Mutational analysis of a minibinder against a pilin assembly protein

The target was a pilin assembly protein from Pseudomonadota.

Target sequence: MKIRDLTREWERHAKGRVTRNTYAVHLPLEDAARLAALEEMYPKRRAEDLITDLLSAALEELEASLPYRQGSEVIAEDEQGDPMYEDAGPTPRYLELSRQHLQAMLDQEDGTAGQ

Starting binder sequence: SSEREREVERMLELIKELFKRILAKLESIGASKADVKFAKSVKNVLIRSAAEGEPLDSVQVGYIEKFMRRLAELSPEVEEDIEELKRIVEELSQ

The two are predicted to dock like this:
Amino acid sequence: MKIRDLTREWERHAKGRVTRNTYAVHLPLEDAARLAALEEMYPKRRAEDLITDLLSAALEELEASLPYRQGSEVIAEDEQGDPMYEDAGPTPRYLELSRQHLQAMLDQEDGTAGQ
Amino acid sequence: SSEREREVERMLELIKELFKRILAKLESIGASKADVKFAKSVKNVLIRSAAEGEPLDSVQVGYIEKFMRRLAELSPEVEEDIEELKRIVEELSQ
Repeated sequence: MKIRDLTREWERHAKGRVTRNTYAVHLPLEDAARLAALEEMYPKRRAEDLITDLLSAALEELEASLPYRQGSEVIAEDEQGDPMYEDAGPTPRYLELSRQHLQAMLDQEDGTAGQ
Repeated sequence: SSEREREVERMLELIKELFKRILAKLESIGASKADVKFAKSVKNVLIRSAAEGEPLDSVQVGYIEKFMRRLAELSPEVEEDIEELKRIVEELSQ
């Protein structure tokens, strides 16, 4: 495989998986200490890998915990004519915003890769 | 268009019957209120996709796949329900 082909492969994988931008944060001291402990316990993992894995797990737990609230708007009817109501909780908005931001991030990665 | 209307009605019925079974099984095992709410939210995502003719996007699919993993953790008796849910997601994703 030529070097040119290899760099193309790396670009494709980066485009579909992680942002190229970073988030700079100041952690609470207790959380930073816990992270440092985990780094010592699992030395084959980089701190950034621990953070991304923990954040992904926390976001998935958050999504699953969002309340469902039956709304008043009927969005469909079953075969017996019984109404099916909207979800008036936060989940529909959260998923729509997640989709919009994901699409915007993908568009940026494509535009950057096109340089 | 009357073919599309019949297809939508069929899909809505499949979703309704599947979630009737899932919710009954969650109740029988004493699942948490959070798990019941999760199931109802997933049902709503599927109903809206079917009713509006909007394919499921990758974020919605990921959300539903998390629910499938949670169901599998809660009970071995839901394996057939999970397989049916996978088929519905595939059909709504095209």

All structures and changes in binding were computational predictions, and none was tested experimentally.

(1) The first mutant, K37F+R48F, altered helix 2 of the binder, where Lys37 lay against target Pro67 and Arg48 grazed target Ile75 and Glu86. The pair was expected to reduce affinity, so the starting sequence remained the working design. The mutant could not be placed reliably on the target, leaving its contacts and the role of each phenylalanine unknown.

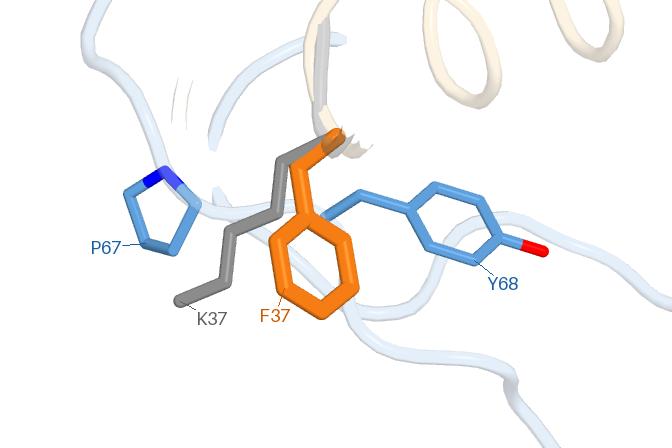
K37F, overlaid on the earlier pose near target Pro67 and Tyr68, with the old side chain gray, the new one orange and target residues blue. Each close-up shows one of several predicted models, with close polar atoms joined by dashes; a bond that most other predictions lack is treated as absent in the text.

(2) K66R replaced a helix 3 lysine that rested on target Glu60. A large gain in affinity was predicted, and this mutant became the working design. Arg66 kept the Glu60 contact and formed a salt bridge with target Glu63, probably because its longer side chain and broad guanidinium group could span both acidic residues.

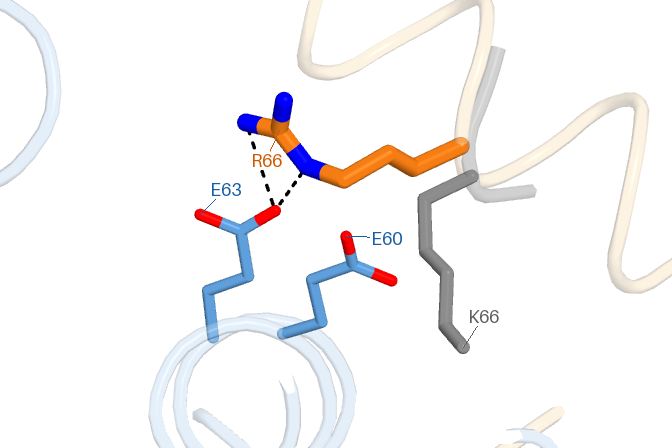
K66R beside target Glu60 and Glu63.

(3) E13K+S41H changed Glu13 in helix 1, which touched the similarly charged target Glu79, and Ser41 in helix 2, which hydrogen-bonded to target Asp87. The combination was expected to reduce affinity sharply and was discarded. Lys13 scarcely reached Glu79. His41 hydrogen-bonded to target Asp87, Thr91 and the Leu66 backbone and pressed against Tyr68 and Thr91, while binder Tyr63 lost contact with Thr91. Crowding was plausible, although this mutant could not separate the two mutations.

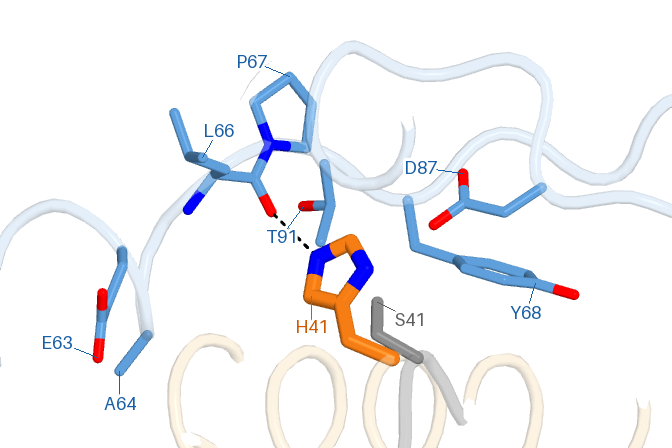
S41H among target residues including Leu66, Tyr68, Asp87 and Thr91.

(4) S41H alone replaced the serine bonded to target Asp87. Predicted affinity again fell steeply, and Ser41 was retained. The histidine made the same contacts as before, and binder Tyr63 again parted from target Thr91. S41H was thus harmful by itself despite its added hydrogen bonds, suggesting that the ring was too bulky for the site.

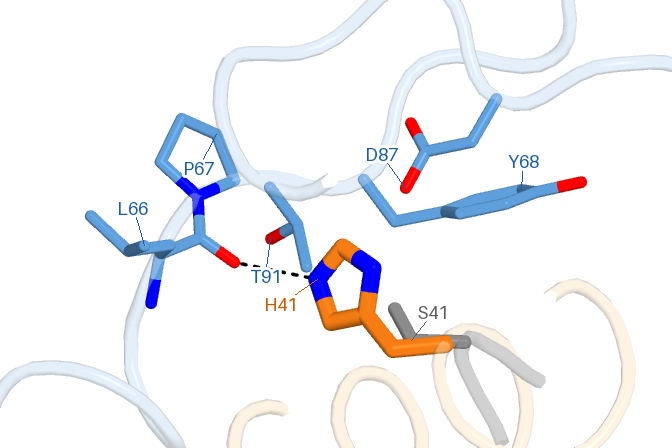
S41H with target Leu66, Pro67, Tyr68, Asp87 and Thr91.

(5) N44M+R66D removed the helix 2 asparagine that hydrogen-bonded to the backbone of target Tyr85 and touched Asp87, along with the arginine spanning target Glu60 and Glu63. This mutant was rejected, as it was expected to reduce affinity greatly. No dependable binding geometry emerged. Methionine could not have reproduced the amide's hydrogen bond, and aspartate would have faced two acids, so either mutation might have been responsible.

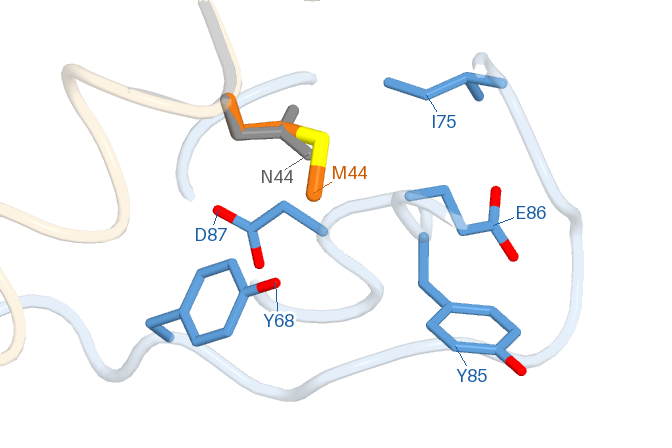
N44M, superimposed on the earlier pose near target Tyr85, Glu86 and Asp87.

(6) S41L exchanged the hydroxyl bonded to target Asp87 for a branched hydrophobic group. The predicted loss of affinity was large, and the serine stayed. Leu41 lay against target Tyr68 and Thr91 without the hydrogen bond. Since histidine had kept that bond and also fared badly, size seemed the likelier common cause.

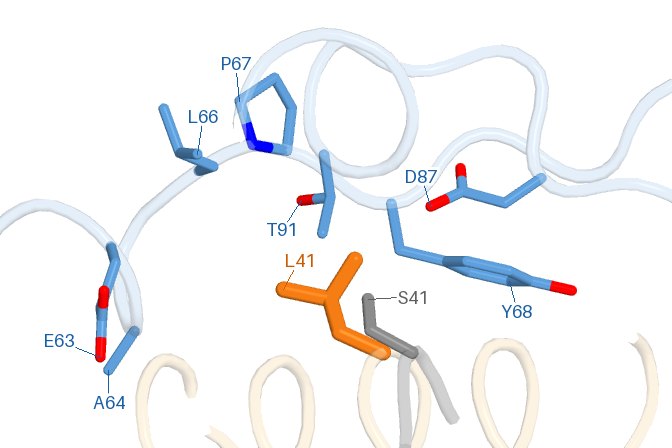
S41L surrounded by target residues including Tyr68, Asp87 and Thr91.

(7) I47E introduced a charge in helix 2 where isoleucine had nestled against target Ile75 and Met84. It was expected to reduce affinity substantially and was not kept. Glu47 touched only Met84. Helix 1 contacts also shifted: binder Leu12 left target Ala76, binder Lys16 left Met84, and binder Glu9 met target Glu79. A carboxylate probably suited this hydrophobic patch poorly, given the cost of shedding its water.

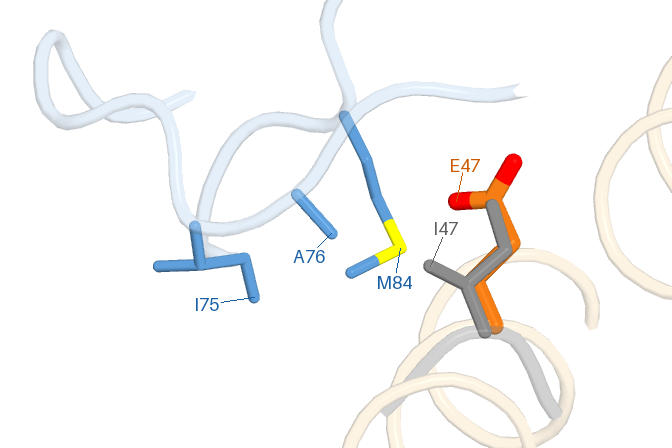
I47E facing target Ile75, Ala76 and Met84.

(8) R66I substituted isoleucine for the arginine that touched target Glu60 and paired with Glu63. A reduction in affinity was expected, so Arg66 remained. Ile66 contacted target Glu63 and Leu95, but this packing apparently could not compensate for the missing salt bridge.

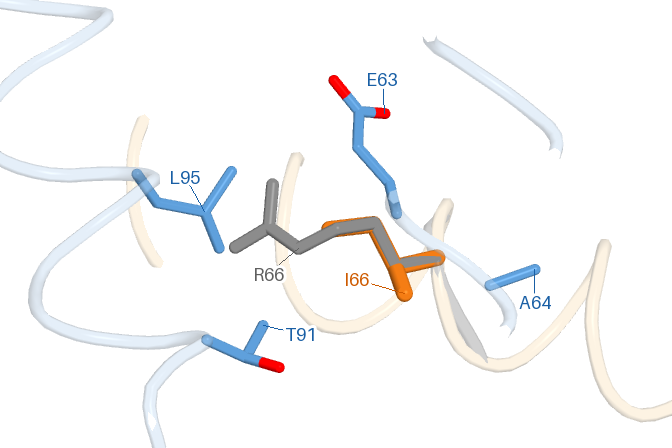
R66I near target Glu63 and Leu95, with the old binder overlaid on the new pose.

(9) E13K+F38Q reversed the charge beside target Glu79 and replaced the helix 2 phenylalanine resting on target Ala64. Together they were expected to enhance affinity greatly, and both entered the working design. Lys13 and Gln38 kept those respective partners. Elsewhere, binder Lys16 and Arg70 gained salt bridges to target Glu79 and Glu61, respectively, and binder Ser41 met target Thr91. Relief of charge repulsion and a closer fit near Ala64 were both possible, but neither mutation was tested alone.

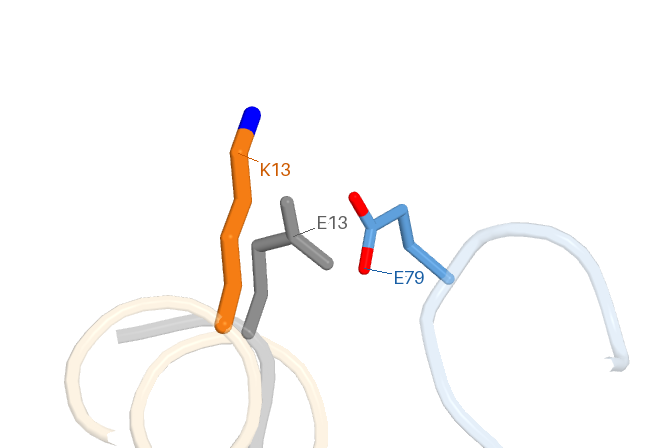
E13K next to target Glu79.

(10) E9L+K37D altered Glu9 in helix 1, which had no lasting target contact, and Lys37, which by then lay against target Tyr68. Predicted affinity improved, and both mutations were carried forward. Leu9 reached target Asp78, while Asp37 touched target Pro67 and Tyr68 and hydrogen-bonded to the Tyr68 backbone. The added packing, the new bond or both could have contributed.

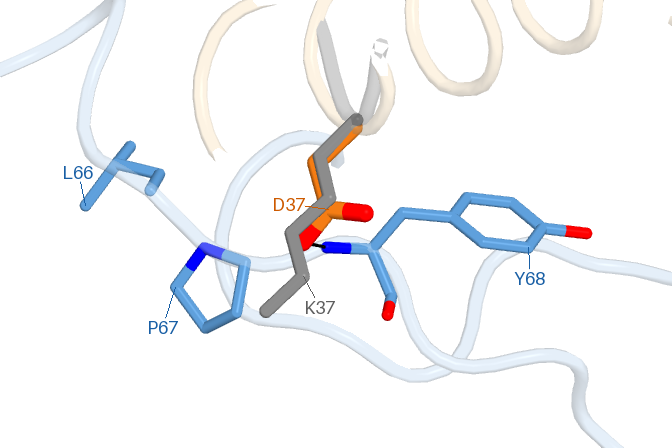
K37D alongside target Leu66, Pro67 and Tyr68.

(11) D37Q+D57N neutralized two binder aspartates, one at target Pro67 and Tyr68, the other in a loop touching target Arg99. Affinity was expected to stay about the same, and neither mutation was adopted. Both amides preserved the packing, although Gln37 lacked the backbone hydrogen bond, suggesting that neither this bond nor the two charges were essential.

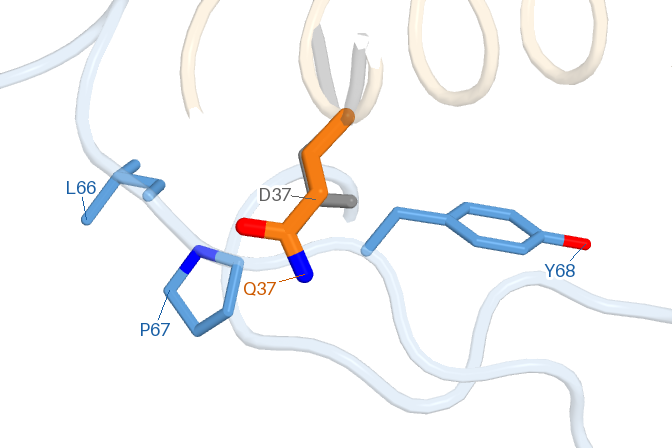
D37Q against target Leu66, Pro67 and Tyr68.

(12) S1M+S49A changed serines at the binder's amino terminus and in helix 2, neither in regular contact with the target. With no appreciable change in predicted affinity, the working design stood. The new residues likewise had no stable partners, consistent with the neutral result.

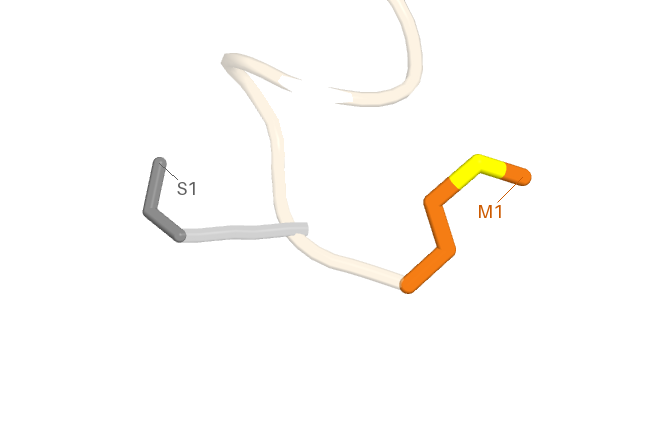
S1M, with the old binder overlaid on the new pose and no target residue near enough to draw.

(13) A34E+Q38H modified helix 2, where Ala34 brushed target Ala64 and Ser65 and Gln38 rested on Ala64. The pair was expected to leave affinity essentially unaltered and was set aside. Glu34 settled against Ser65 and His38 kept the Ala64 contact, so this region appeared to tolerate different polar side chains.

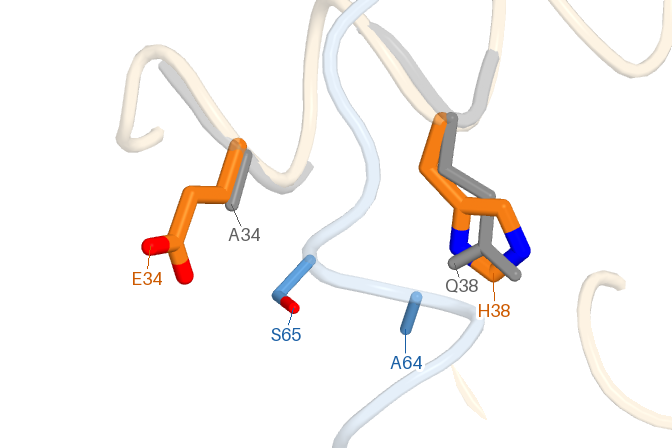
A34E+Q38H opposite target Ala64 and Ser65.

(14) R70F removed the helix 3 arginine that formed a salt bridge with target Glu61 and touched Ala64. Predicted affinity hardly moved, and Arg70 was kept. Phe70 made no persistent target contact. The contacts did not explain this tolerance, although an exposed salt bridge can contribute little.

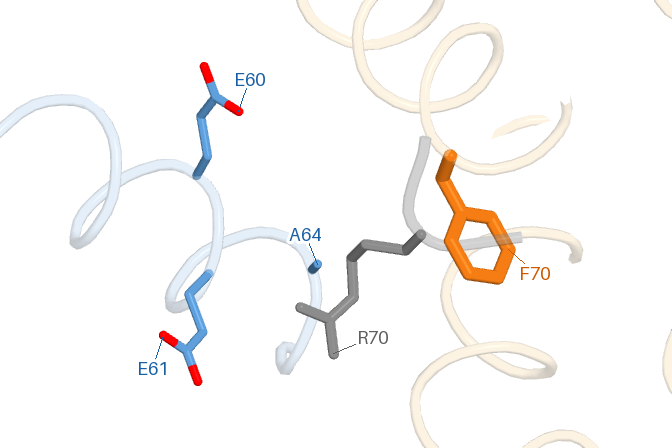
R70F near target Glu60, Glu61 and Ala64.

(15) K40L+A72E replaced a helix 2 lysine lying on target Tyr68 and a helix 3 alanine without a regular target partner. Similar affinity was expected, and the working design was unchanged. Leu40 still lay on Tyr68, perhaps substituting for the lysine's aliphatic stem, while Glu72 remained unengaged.

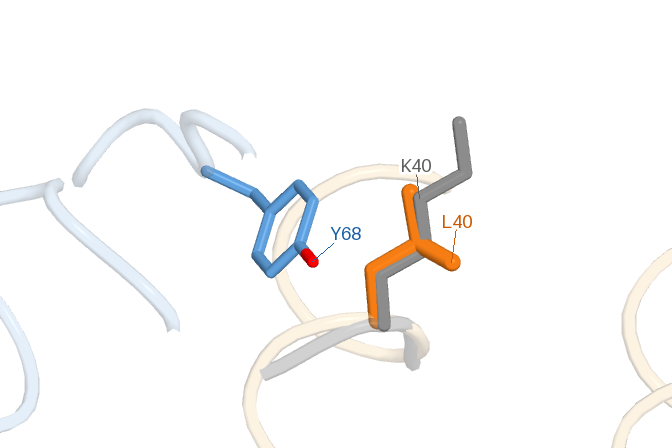
K40L beside target Tyr68.

(16) S41L was revisited in the current working design, where Ser41 both bonded to target Asp87 and touched Thr91. It was expected to reduce affinity and was again rejected. Leu41 contacted target Tyr68, Asp87 and Thr91 but made no hydrogen bond. Binder Lys16 lost its salt bridge to target Glu79 and binder Arg70 left target Ala64, suggesting that the added bulk disturbed the wider interface.

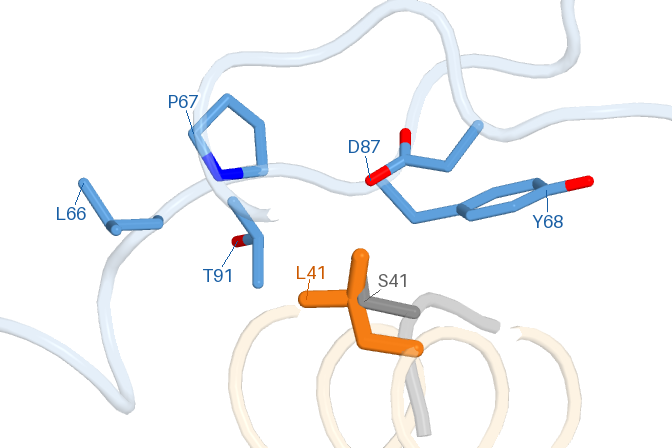
S41L amid target Leu66, Pro67, Tyr68, Asp87 and Thr91.

(17) K40L alone changed the lysine resting on target Tyr68. The mutation was predicted to be neutral for affinity and was not retained. Leucine again preserved the contact, supporting the inference that packing against this ring needed no positive charge.

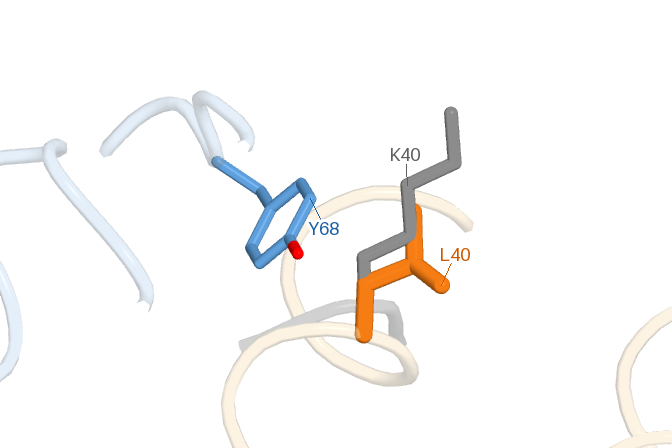
K40L with target Tyr68.

(18) K43M+S58E altered Lys43 in helix 2, which lacked a consistent target contact, and Ser58 in helix 3, which just reached target Leu102. Little change in affinity was expected, and the pair was not adopted. Met43 found no partner, whereas Glu58 lay against Leu102 and formed a salt bridge with target Arg17. Loss of the bridge between binder Lys16 and target Glu79 may have offset these gains.

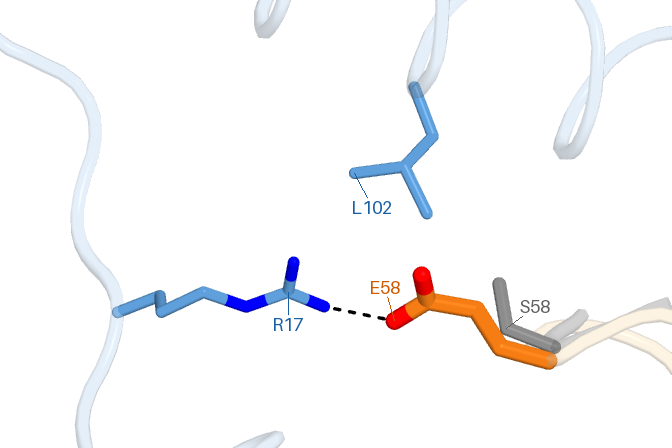
S58E near target Arg17 and Leu102.

The best design was mutant 10, which carried E9L+E13K+K37D+F38Q+K66R and was expected to bind far more strongly than the starting design. Its interface was modelled with confidence.

Final binder sequence: SSEREREVLRMLKLIKELFKRILAKLESIGASKADVDQAKSVKNVLIRSAAEGEPLDSVQVGYIERFMRRLAELSPEVEEDIEELKRIVEELSQ

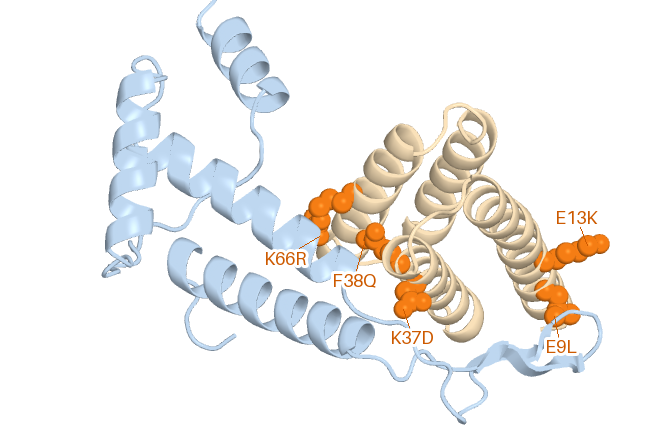
The final complex, with the target pale blue, the binder pale orange and side chains that differ from the start as orange spheres.

Overall, the predictions favored positive side chains facing the target's two acidic patches. The clearest case was binder Arg66 at target Glu60 and Glu63, where it surpassed both lysine and isoleucine. Binder Lys13 and Lys16 faced the patch formed by target Asp78 and Glu79, although the gain with Lys13 could not be separated from Gln38. Binder Leu9 and Asp37 were similarly favored as a pair.

The predictions also favored a hydrophobic residue at binder position 47, against target Ile75 and Met84, and a small hydrogen-bonding serine at position 41, beside target Asp87. The modelled interface further included binder Asn44, bonded to the target Tyr85 backbone, and binder Val59 and Tyr63, packed around target Leu95, though none of these was varied alone. Binder positions 34, 40, 57, 58 and 70 tolerated the substitutions tried. The changes to avoid were bulk at position 41, an acid at position 47 and loss of arginine at position 66, as well as the combinations K37F+R48F and N44M+R66D.